Interviewer: The surface in question is an exposed strand, with neighbouring loops and a helix, on the phosphohistidine phosphatase SixA from Bacillota.

The target sequence: MGKIVIFVRHTEAQLREGQTEDALRMLTEKGIQDAKKIARSIKPIVAEASLSILSSPLIRAEETAKIIAKKLDAEVILKDWIASGSLDQLQEAIIACKKDILIVVGHEPTLSQWIDSCCHVRVPMRKGTACALRFDADISEGAALSWYLDKNAVPWNE

The starting minibinder, 65 residues long: SKKIKFIKIRDASGKELGSIFINEDATEKEKKFAISLLEKHLEKGKLSEESKKQIKEAIKKLKKS

Computed backbone of the complex, before any changes:
């Protein structure tokens, strides 16, 4: 079986105010609730699979990732290259991953650019969305887009 | 780059609530999950007639694939 990579765009964050650094913008209460919705949505799909969660170190992404990780009983590993947008580093991480599923929490426009590069499909990643790509054993052959979910597309009360 | 057609979930006023896509080549587990989600939307009601039609068509296609 090939490898599944699930890209997640962080949920709603506080507006930038005054001298607050962009990297320190935290999730709003709505953002926290939306991250819980994403976690509940993903859990049935990833059940019985081994997984790793990588996140941008920006606080809004890390907070989203930790909420997902708590629901999935997983750990979060921070990677600077998710914030800087290195496709080469993404590909290296996919190749090195020993788990069935790799979850990557990041930002636009990087996520859409990575998805386009990997499967040649334009997917607008709104805040609080998840998009899964399926890679063959040879990662260099690219991927196929498997699914895309908005946090509100499905009534996730389970 | 190819554009894909999303299933757009709209309420009766036409407001877009969200979107979903599922590839016909997705695993049976993923397709079953997507069908369950779409059926729950139909059960809850409050959708535009266009969204209801689009969702029913999508379920039919997924069950055939």
């Amino acid at each position: 079986m090939g490898k599944i990579v699930i890209f997640v765009r962080h949920t709603e964050a506080q507006l930038r105010e005054g001298q607050t650094e962009d990297a320190l913008r935290m999730l709003t209460e709505k953002g926290i609730q939306d991250a819980k919705k994403i976690a509940r949505s993903i859990k049935p799909i990833v059940a019985e699979a081994s997984l790793s969660i990588l996140s941008s170190p920006l606080i809004r992404a890390e907070e989203t990732a930790k909420i997902i990780a708590k629901k999935l009983d997983a750990e979060v590993i921070l990677k600077d290259w998710i914030a800087s947008g290195s496709l080469d580093q993404l590909q290296e991480a996919i190749i090195a991953c020993k788990k069935d599923i790799l979850i990557v929490v990041g930002h636009e426009p990087t996520l859409s650019q990575w998805i386009d590069s990997c499967c040649h499909v334009r997917v607008p990643m709104r805040k609080g969305t998840a998009c899964a790509l399926r890679f063959d054993a040879d990662i260099s052959e690219g991927a196929a887009l498997s699914w895309y979910l908005d946090k509100n597309a499905v009534p996730w009360n389970e | 780059s190819k554009k894909i057609k999303f299933i757009k979930i709209r309420d009766a006023s036409g407001k877009e609530l969200g979107s979903i896509f599922i590839n016909e080549d997705a695993t049976e587990k993923e397709k079953k999950f997507a069908i369950s989600l779409l059926e729950k939307h139909l059960e809850k009601g409050k959708l535009s007639e266009e969204s209801k039609k689009q969702i029913k068509e999508a379920i039919k296609k997924l069950k055939k694939s």

How do they meet?

Designer: The binder's second strand pairs with the target's Ser146 to Asp150, its first helix lies across target Ile45 and Val154, and its opening loop follows target His120 to Arg122. All structures and outcomes here are computed, with nothing measured experimentally.

Interviewer: Is the binder weaker or stronger with E16A+I22M+A26K+K29A?

Designer: Far weaker, by prediction. Originally, binder Ile22 rests against target Trp147, while binder Lys29 meets target Ile45 and hydrogen-bonds to the Ala47 backbone. The variant cannot be placed reliably, so losing those contacts is only a possible cause.

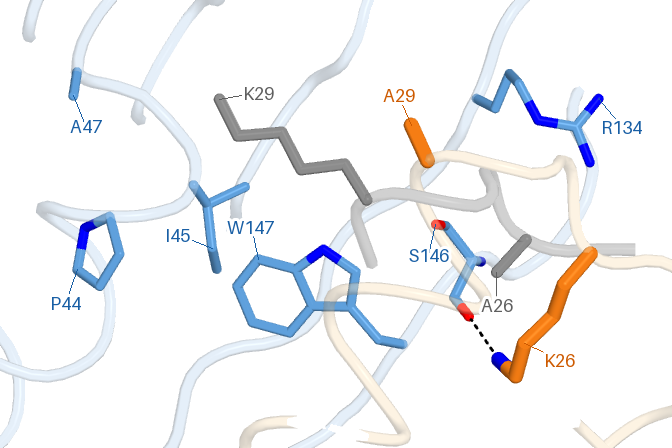
K29A and A26K, with old side chains gray and new ones orange, near target Ile45, Ala47 and Arg134 in blue. Throughout, dashed lines are the polar contacts of just the one model drawn; only those that persist from model to model count as bonds in the text.

Interviewer: Characterise the effect of F6I+E16D+F21L+E30D.

Designer: Very unfavourable: predicted binding suffers, and no dependable arrangement emerges. The binder gives up two rings that lie along the target strand. Its shorter Asp30 may also fail to reach target Arg134, the salt-bridge partner of Glu30.

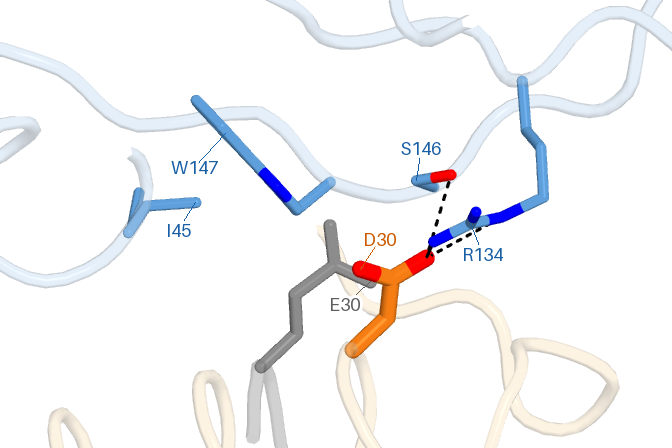
E30D near target Arg134, Ser146 and Trp147.

Interviewer: What's G18N+E30Y likely to do?

Designer: It is expected to diminish binding greatly. Tyrosine cannot reproduce binder Glu30's salt bridge, and asparagine may crowd the binder's strand near target Asp150. Without a trustworthy structure, both explanations remain guesses.

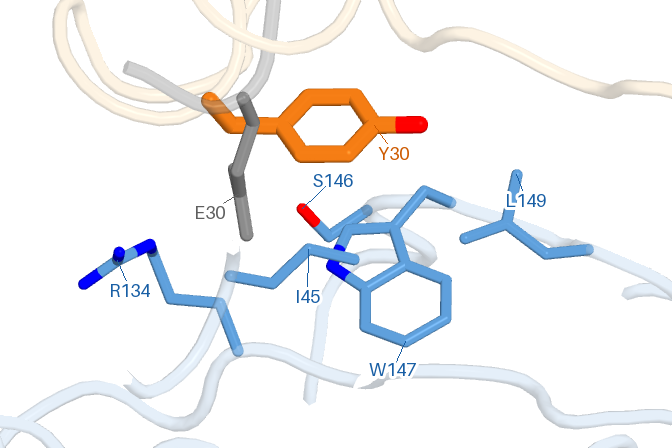
E30Y near target Ile45, Arg134 and Trp147.

Interviewer: Weaker or stronger with L17F+E30M?

Designer: Neither, as modelled. Binder Met30 trades glutamate's polar bonds for nonpolar contact with target Ile45 and Trp147, and binder Phe17 makes a backbone hydrogen bond to target Asn152. These gains may offset the salt bridge and some packing lost elsewhere.

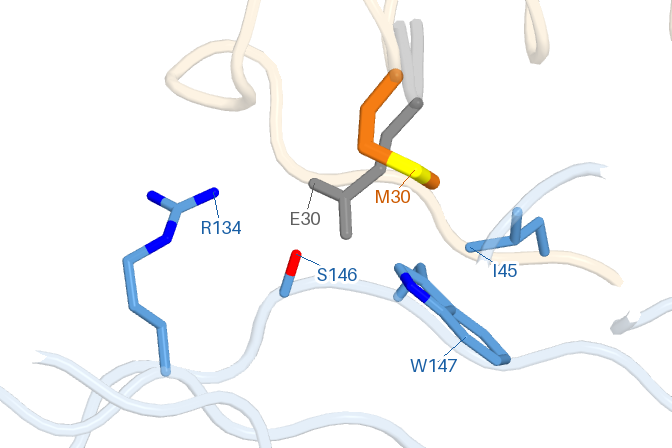
E30M beside target Ile45, Arg134 and Trp147.

Interviewer: How would you characterise F33I+L37S?

Designer: Neutral: predicted binding is about the same. In the binder's helix, Ile33 covers target Pro44 and Ile45 as phenylalanine does, while position 37 shifts from target Val154 to Pro155. A ring at 33 seems unnecessary for that coverage.

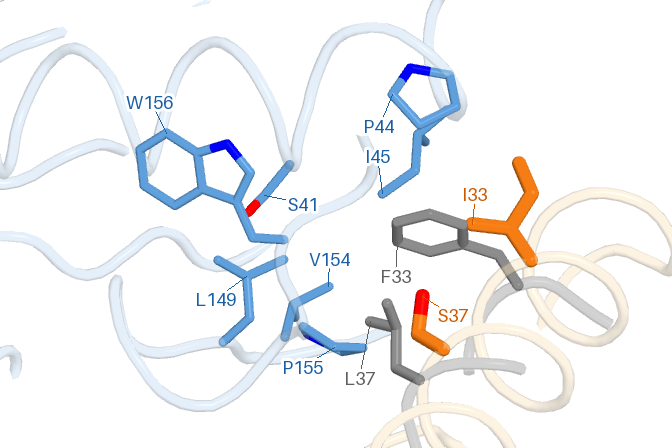
F33I and L37S with target Pro44, Ile45, Val154 and Pro155.

Interviewer: What is K29D+E30S+F33A+K44Y likely to do?

Designer: Sharply diminish predicted binding. Binder Asp29 loses lysine's hold on target Ile45 and Ala47, and binder Ser30 lacks glutamate's bonds. Binder Tyr44 gains contact with target Pro155 and Trp156, apparently too little to compensate for three shortened helix side chains.

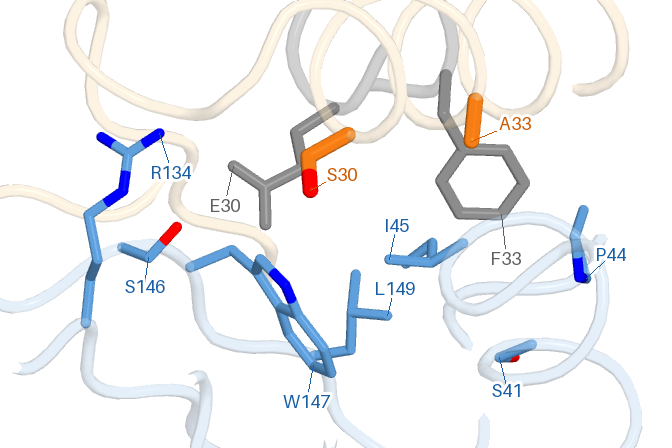
E30S and F33A with target Pro44, Ile45, Arg134 and Trp147.

Interviewer: Weaker or stronger with E16V+E30L+L37F+K44H?

Designer: Weaker in the prediction, so the start remains the best design so far. Binder Leu30 exchanges the salt bridge for contact with target Ile45 and Trp147. Methionine does likewise in a neutral variant, so the accompanying substitutions may matter: binder Val16 and His44 lose even glancing contact.

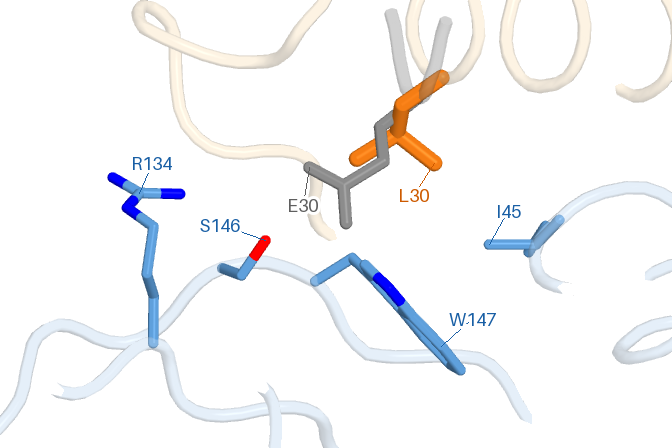
E30L beside target Ile45, Arg134 and Trp147.

Interviewer: Characterise the effect of S1H+F33Y.

Designer: Favourable: predicted binding improves, and both substitutions carry forward. Binder Tyr33 still covers target Pro44 and Ile45, and now hydrogen-bonds to the Ser41 backbone, a natural role for its hydroxyl. Binder His1 keeps the bond to target Asp116 and adds one to Arg122. Either could be responsible.

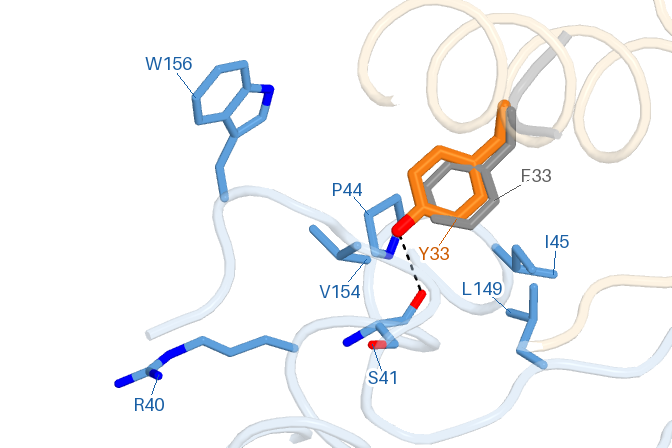
F33Y with target Ser41, Pro44 and Ile45.

Interviewer: What's H1T+N23Q+D25E+K29L likely to do to that design?

Designer: Diminish its computed binding severely. Binder Gln23 loses asparagine's hydrogen bond to the target's Leu145 backbone, and binder Leu29 cannot make lysine's to target Ala47. Binder Thr1 touches more of the target loop, but those precisely placed polar groups may count for more.

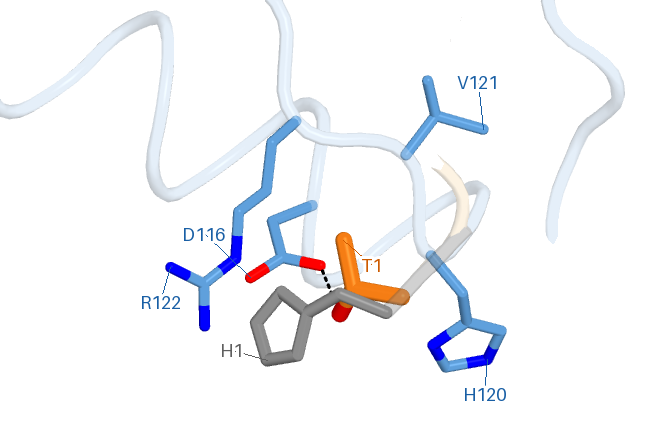
H1T with target Asp116, His120, Val121 and Arg122.

Interviewer: Weaker or stronger with S19T+D25E?

Designer: Stronger, by prediction, making this the best design so far. Binder Thr19 retains serine's backbone pairing with target Asp150 and adds contact with Tyr148. Threonine's extra methyl and preference for strands plausibly help. Binder position 25 has no lasting contact either way, though its contribution isn't isolated.

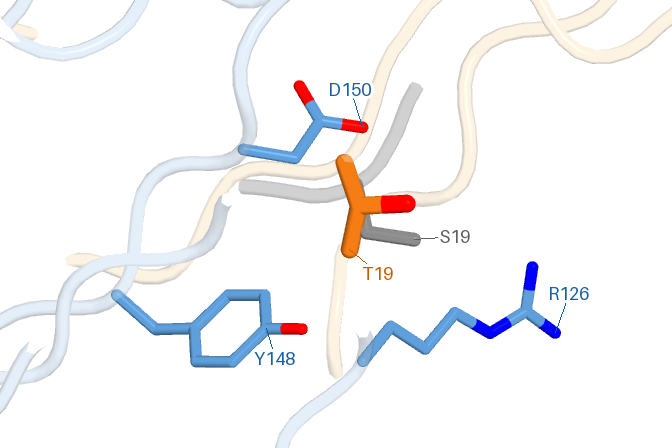
S19T beside target Tyr148 and Asp150.

Interviewer: How would you describe the effect of K2I+K44Y?

Designer: Neutral: modelled binding hardly moves. Binder Ile2 loses contact with target Val121 but keeps the backbone bond to His120. Binder Tyr44 only grazes target Pro155, whereas lysine lies against it and Asn157. Those lysine contacts appear dispensable.

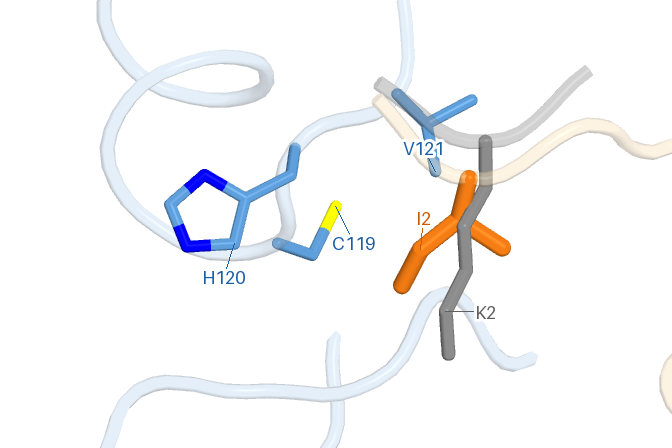
K2I near target His120 and Val121.

Interviewer: What's the likely result of H1V+I4F+L17R+F21W?

Designer: Diminished binding is predicted. Binder Val1 cannot keep histidine's hydrogen bond to target Asp116. The binder's larger Phe4 and Trp21 meet the same target residues as their predecessors, including Leu145, so the added bulk seems to offer little.

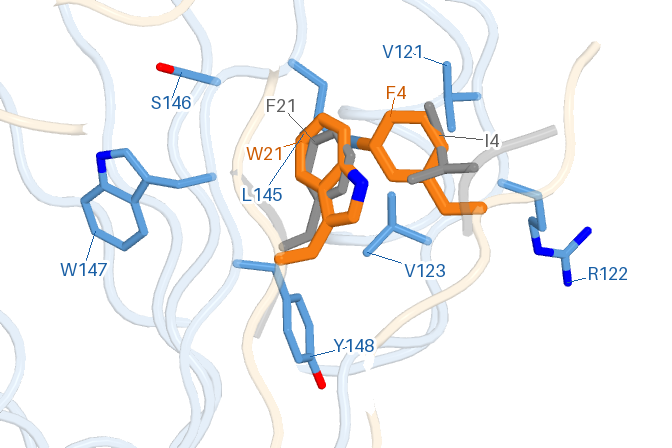
F21W and I4F with target Val121, Leu145 and Trp147.

Interviewer: Weaker or stronger with L17Y+I22T?

Designer: Much weaker, as computed. Both positions go from faint contact to hydrogen bonding, binder Tyr17 with target Asn152 and binder Thr22 with target Ser146. However, binder Asn23 loses its backbone pairing and packing with Ser146, which suggests the end of the paired strand is disturbed.

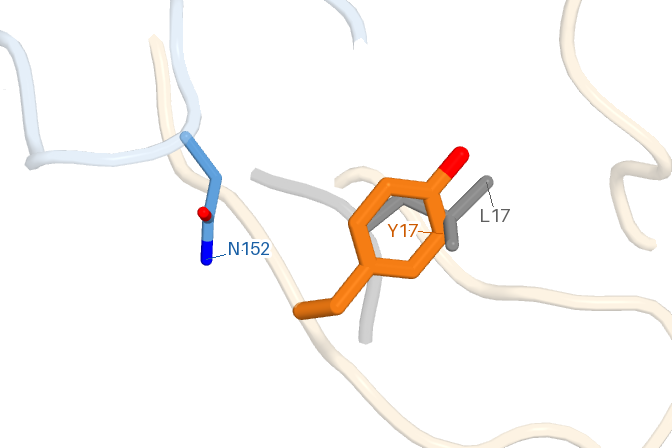
L17Y beside target Asn152.

Interviewer: Characterise H1S+I4A+N23S+K40A.

Designer: Neutral: expected binding is essentially unaltered. Binder Ala4 nearly lets go of target Val121 and Leu145, and binder Ser23 loses the Leu145 bond while staying paired with target Ser146. A backbone bond gained between binder Lys2 and target Arg122 may compensate.

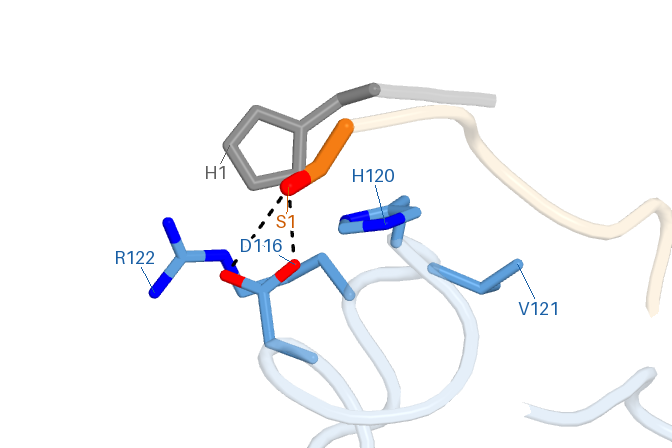
H1S near target Asp116 and Arg122.

Interviewer: What is K2R+T19V likely to do?

Designer: Likely nothing, according to the prediction. Both positions keep their backbone bonds, and binder Val19 leans on target Tyr148 like threonine, also touching Asp150. That suggests a branched shape matters more at 19 than a hydroxyl.

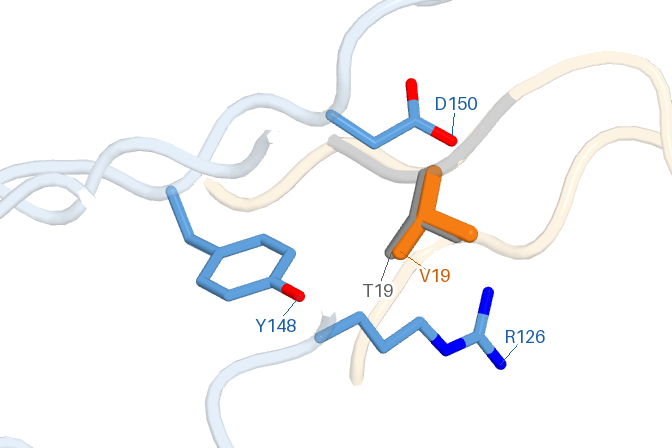
T19V beside target Tyr148 and Asp150.

Interviewer: Weaker or stronger with H1S+I4A+G18A+T27S?

Designer: Stronger, as modelled, and all four are kept. Binder Ala18 settles against target Asn152, which glycine only skims, and binder Leu17 and His41 gain hydrogen bonds to that residue. Binder Ser27 just reaches target Arg134. Since H1S+I4A also appears in a neutral variant, Ala18 is a plausible contributor, though it is never tested alone.

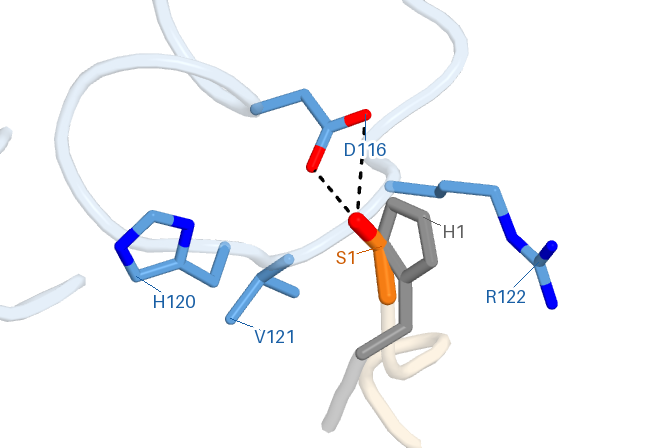
H1S with target Asp116, His120, Val121 and Arg122.

Interviewer: Characterise the effect of F6I+E49P.

Designer: Unfavourable: predicted binding suffers. Binder Phe6 spans target Val123 and Tyr148, while isoleucine reaches only Tyr148. Binder Pro49 makes no persistent target contact but could distort the second helix, so either substitution may be responsible.

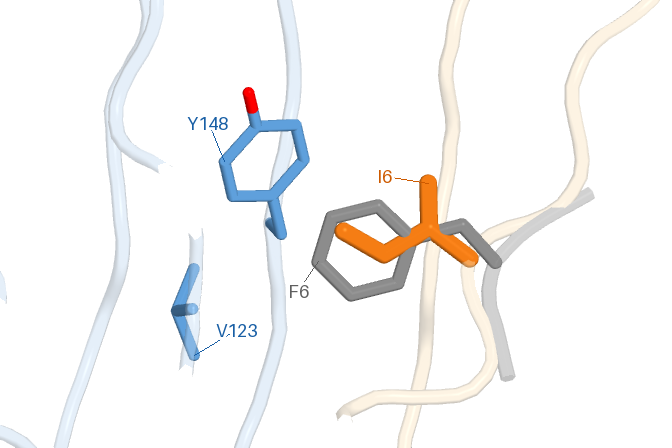
F6I beside target Val123 and Tyr148.

Interviewer: Which design is best overall?

Designer: The one carrying I4A+G18A+S19T+D25E+T27S+F33Y, with position 1 back to serine. Its interface is confidently modelled, and it is predicted to bind far better than the start.

Its sequence: SKKAKFIKIRDASGKELATIFINEEASEKEKKYAISLLEKHLEKGKLSEESKKQIKEAIKKLKKS

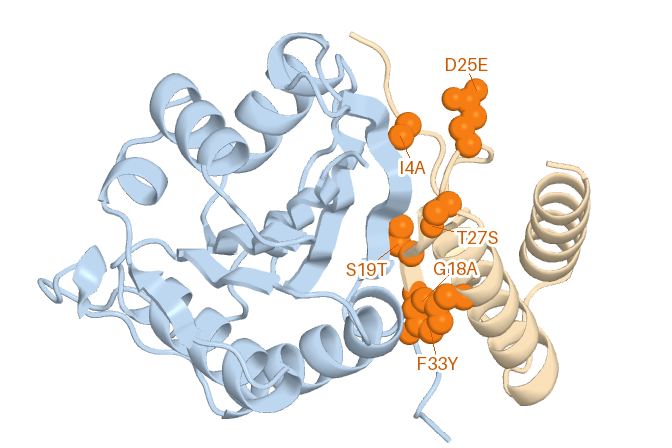
The final complex, with the target pale blue, the binder pale orange and side chains that differ from the start as orange spheres.

Interviewer: What does this target want from a binder?

Designer: The predictions favour backbone pairing, from binder positions 19, 21 and 23 to target Asp150, Tyr148 and Ser146, and from binder position 2 to target His120 and Arg122. Around that framework, they favour phenylalanines at binder positions 6 and 21, alanine at 18, and a small branched residue at 19.

On the binder's helix, they favour side chains that both pack and hydrogen-bond: Lys29 by target Ile45 and Ala47, Glu30 by target Arg134 and Trp147, and Tyr33 by target Ser41 and Pro44. Methionine appears tolerable at 30.

Because substitutions come in groups, what to avoid is an inference. The predictions discourage replacing binder Lys29 or Ile22, resizing either phenylalanine, shortening Glu30, and adding hydrogen bonds at the expense of the strand pairing.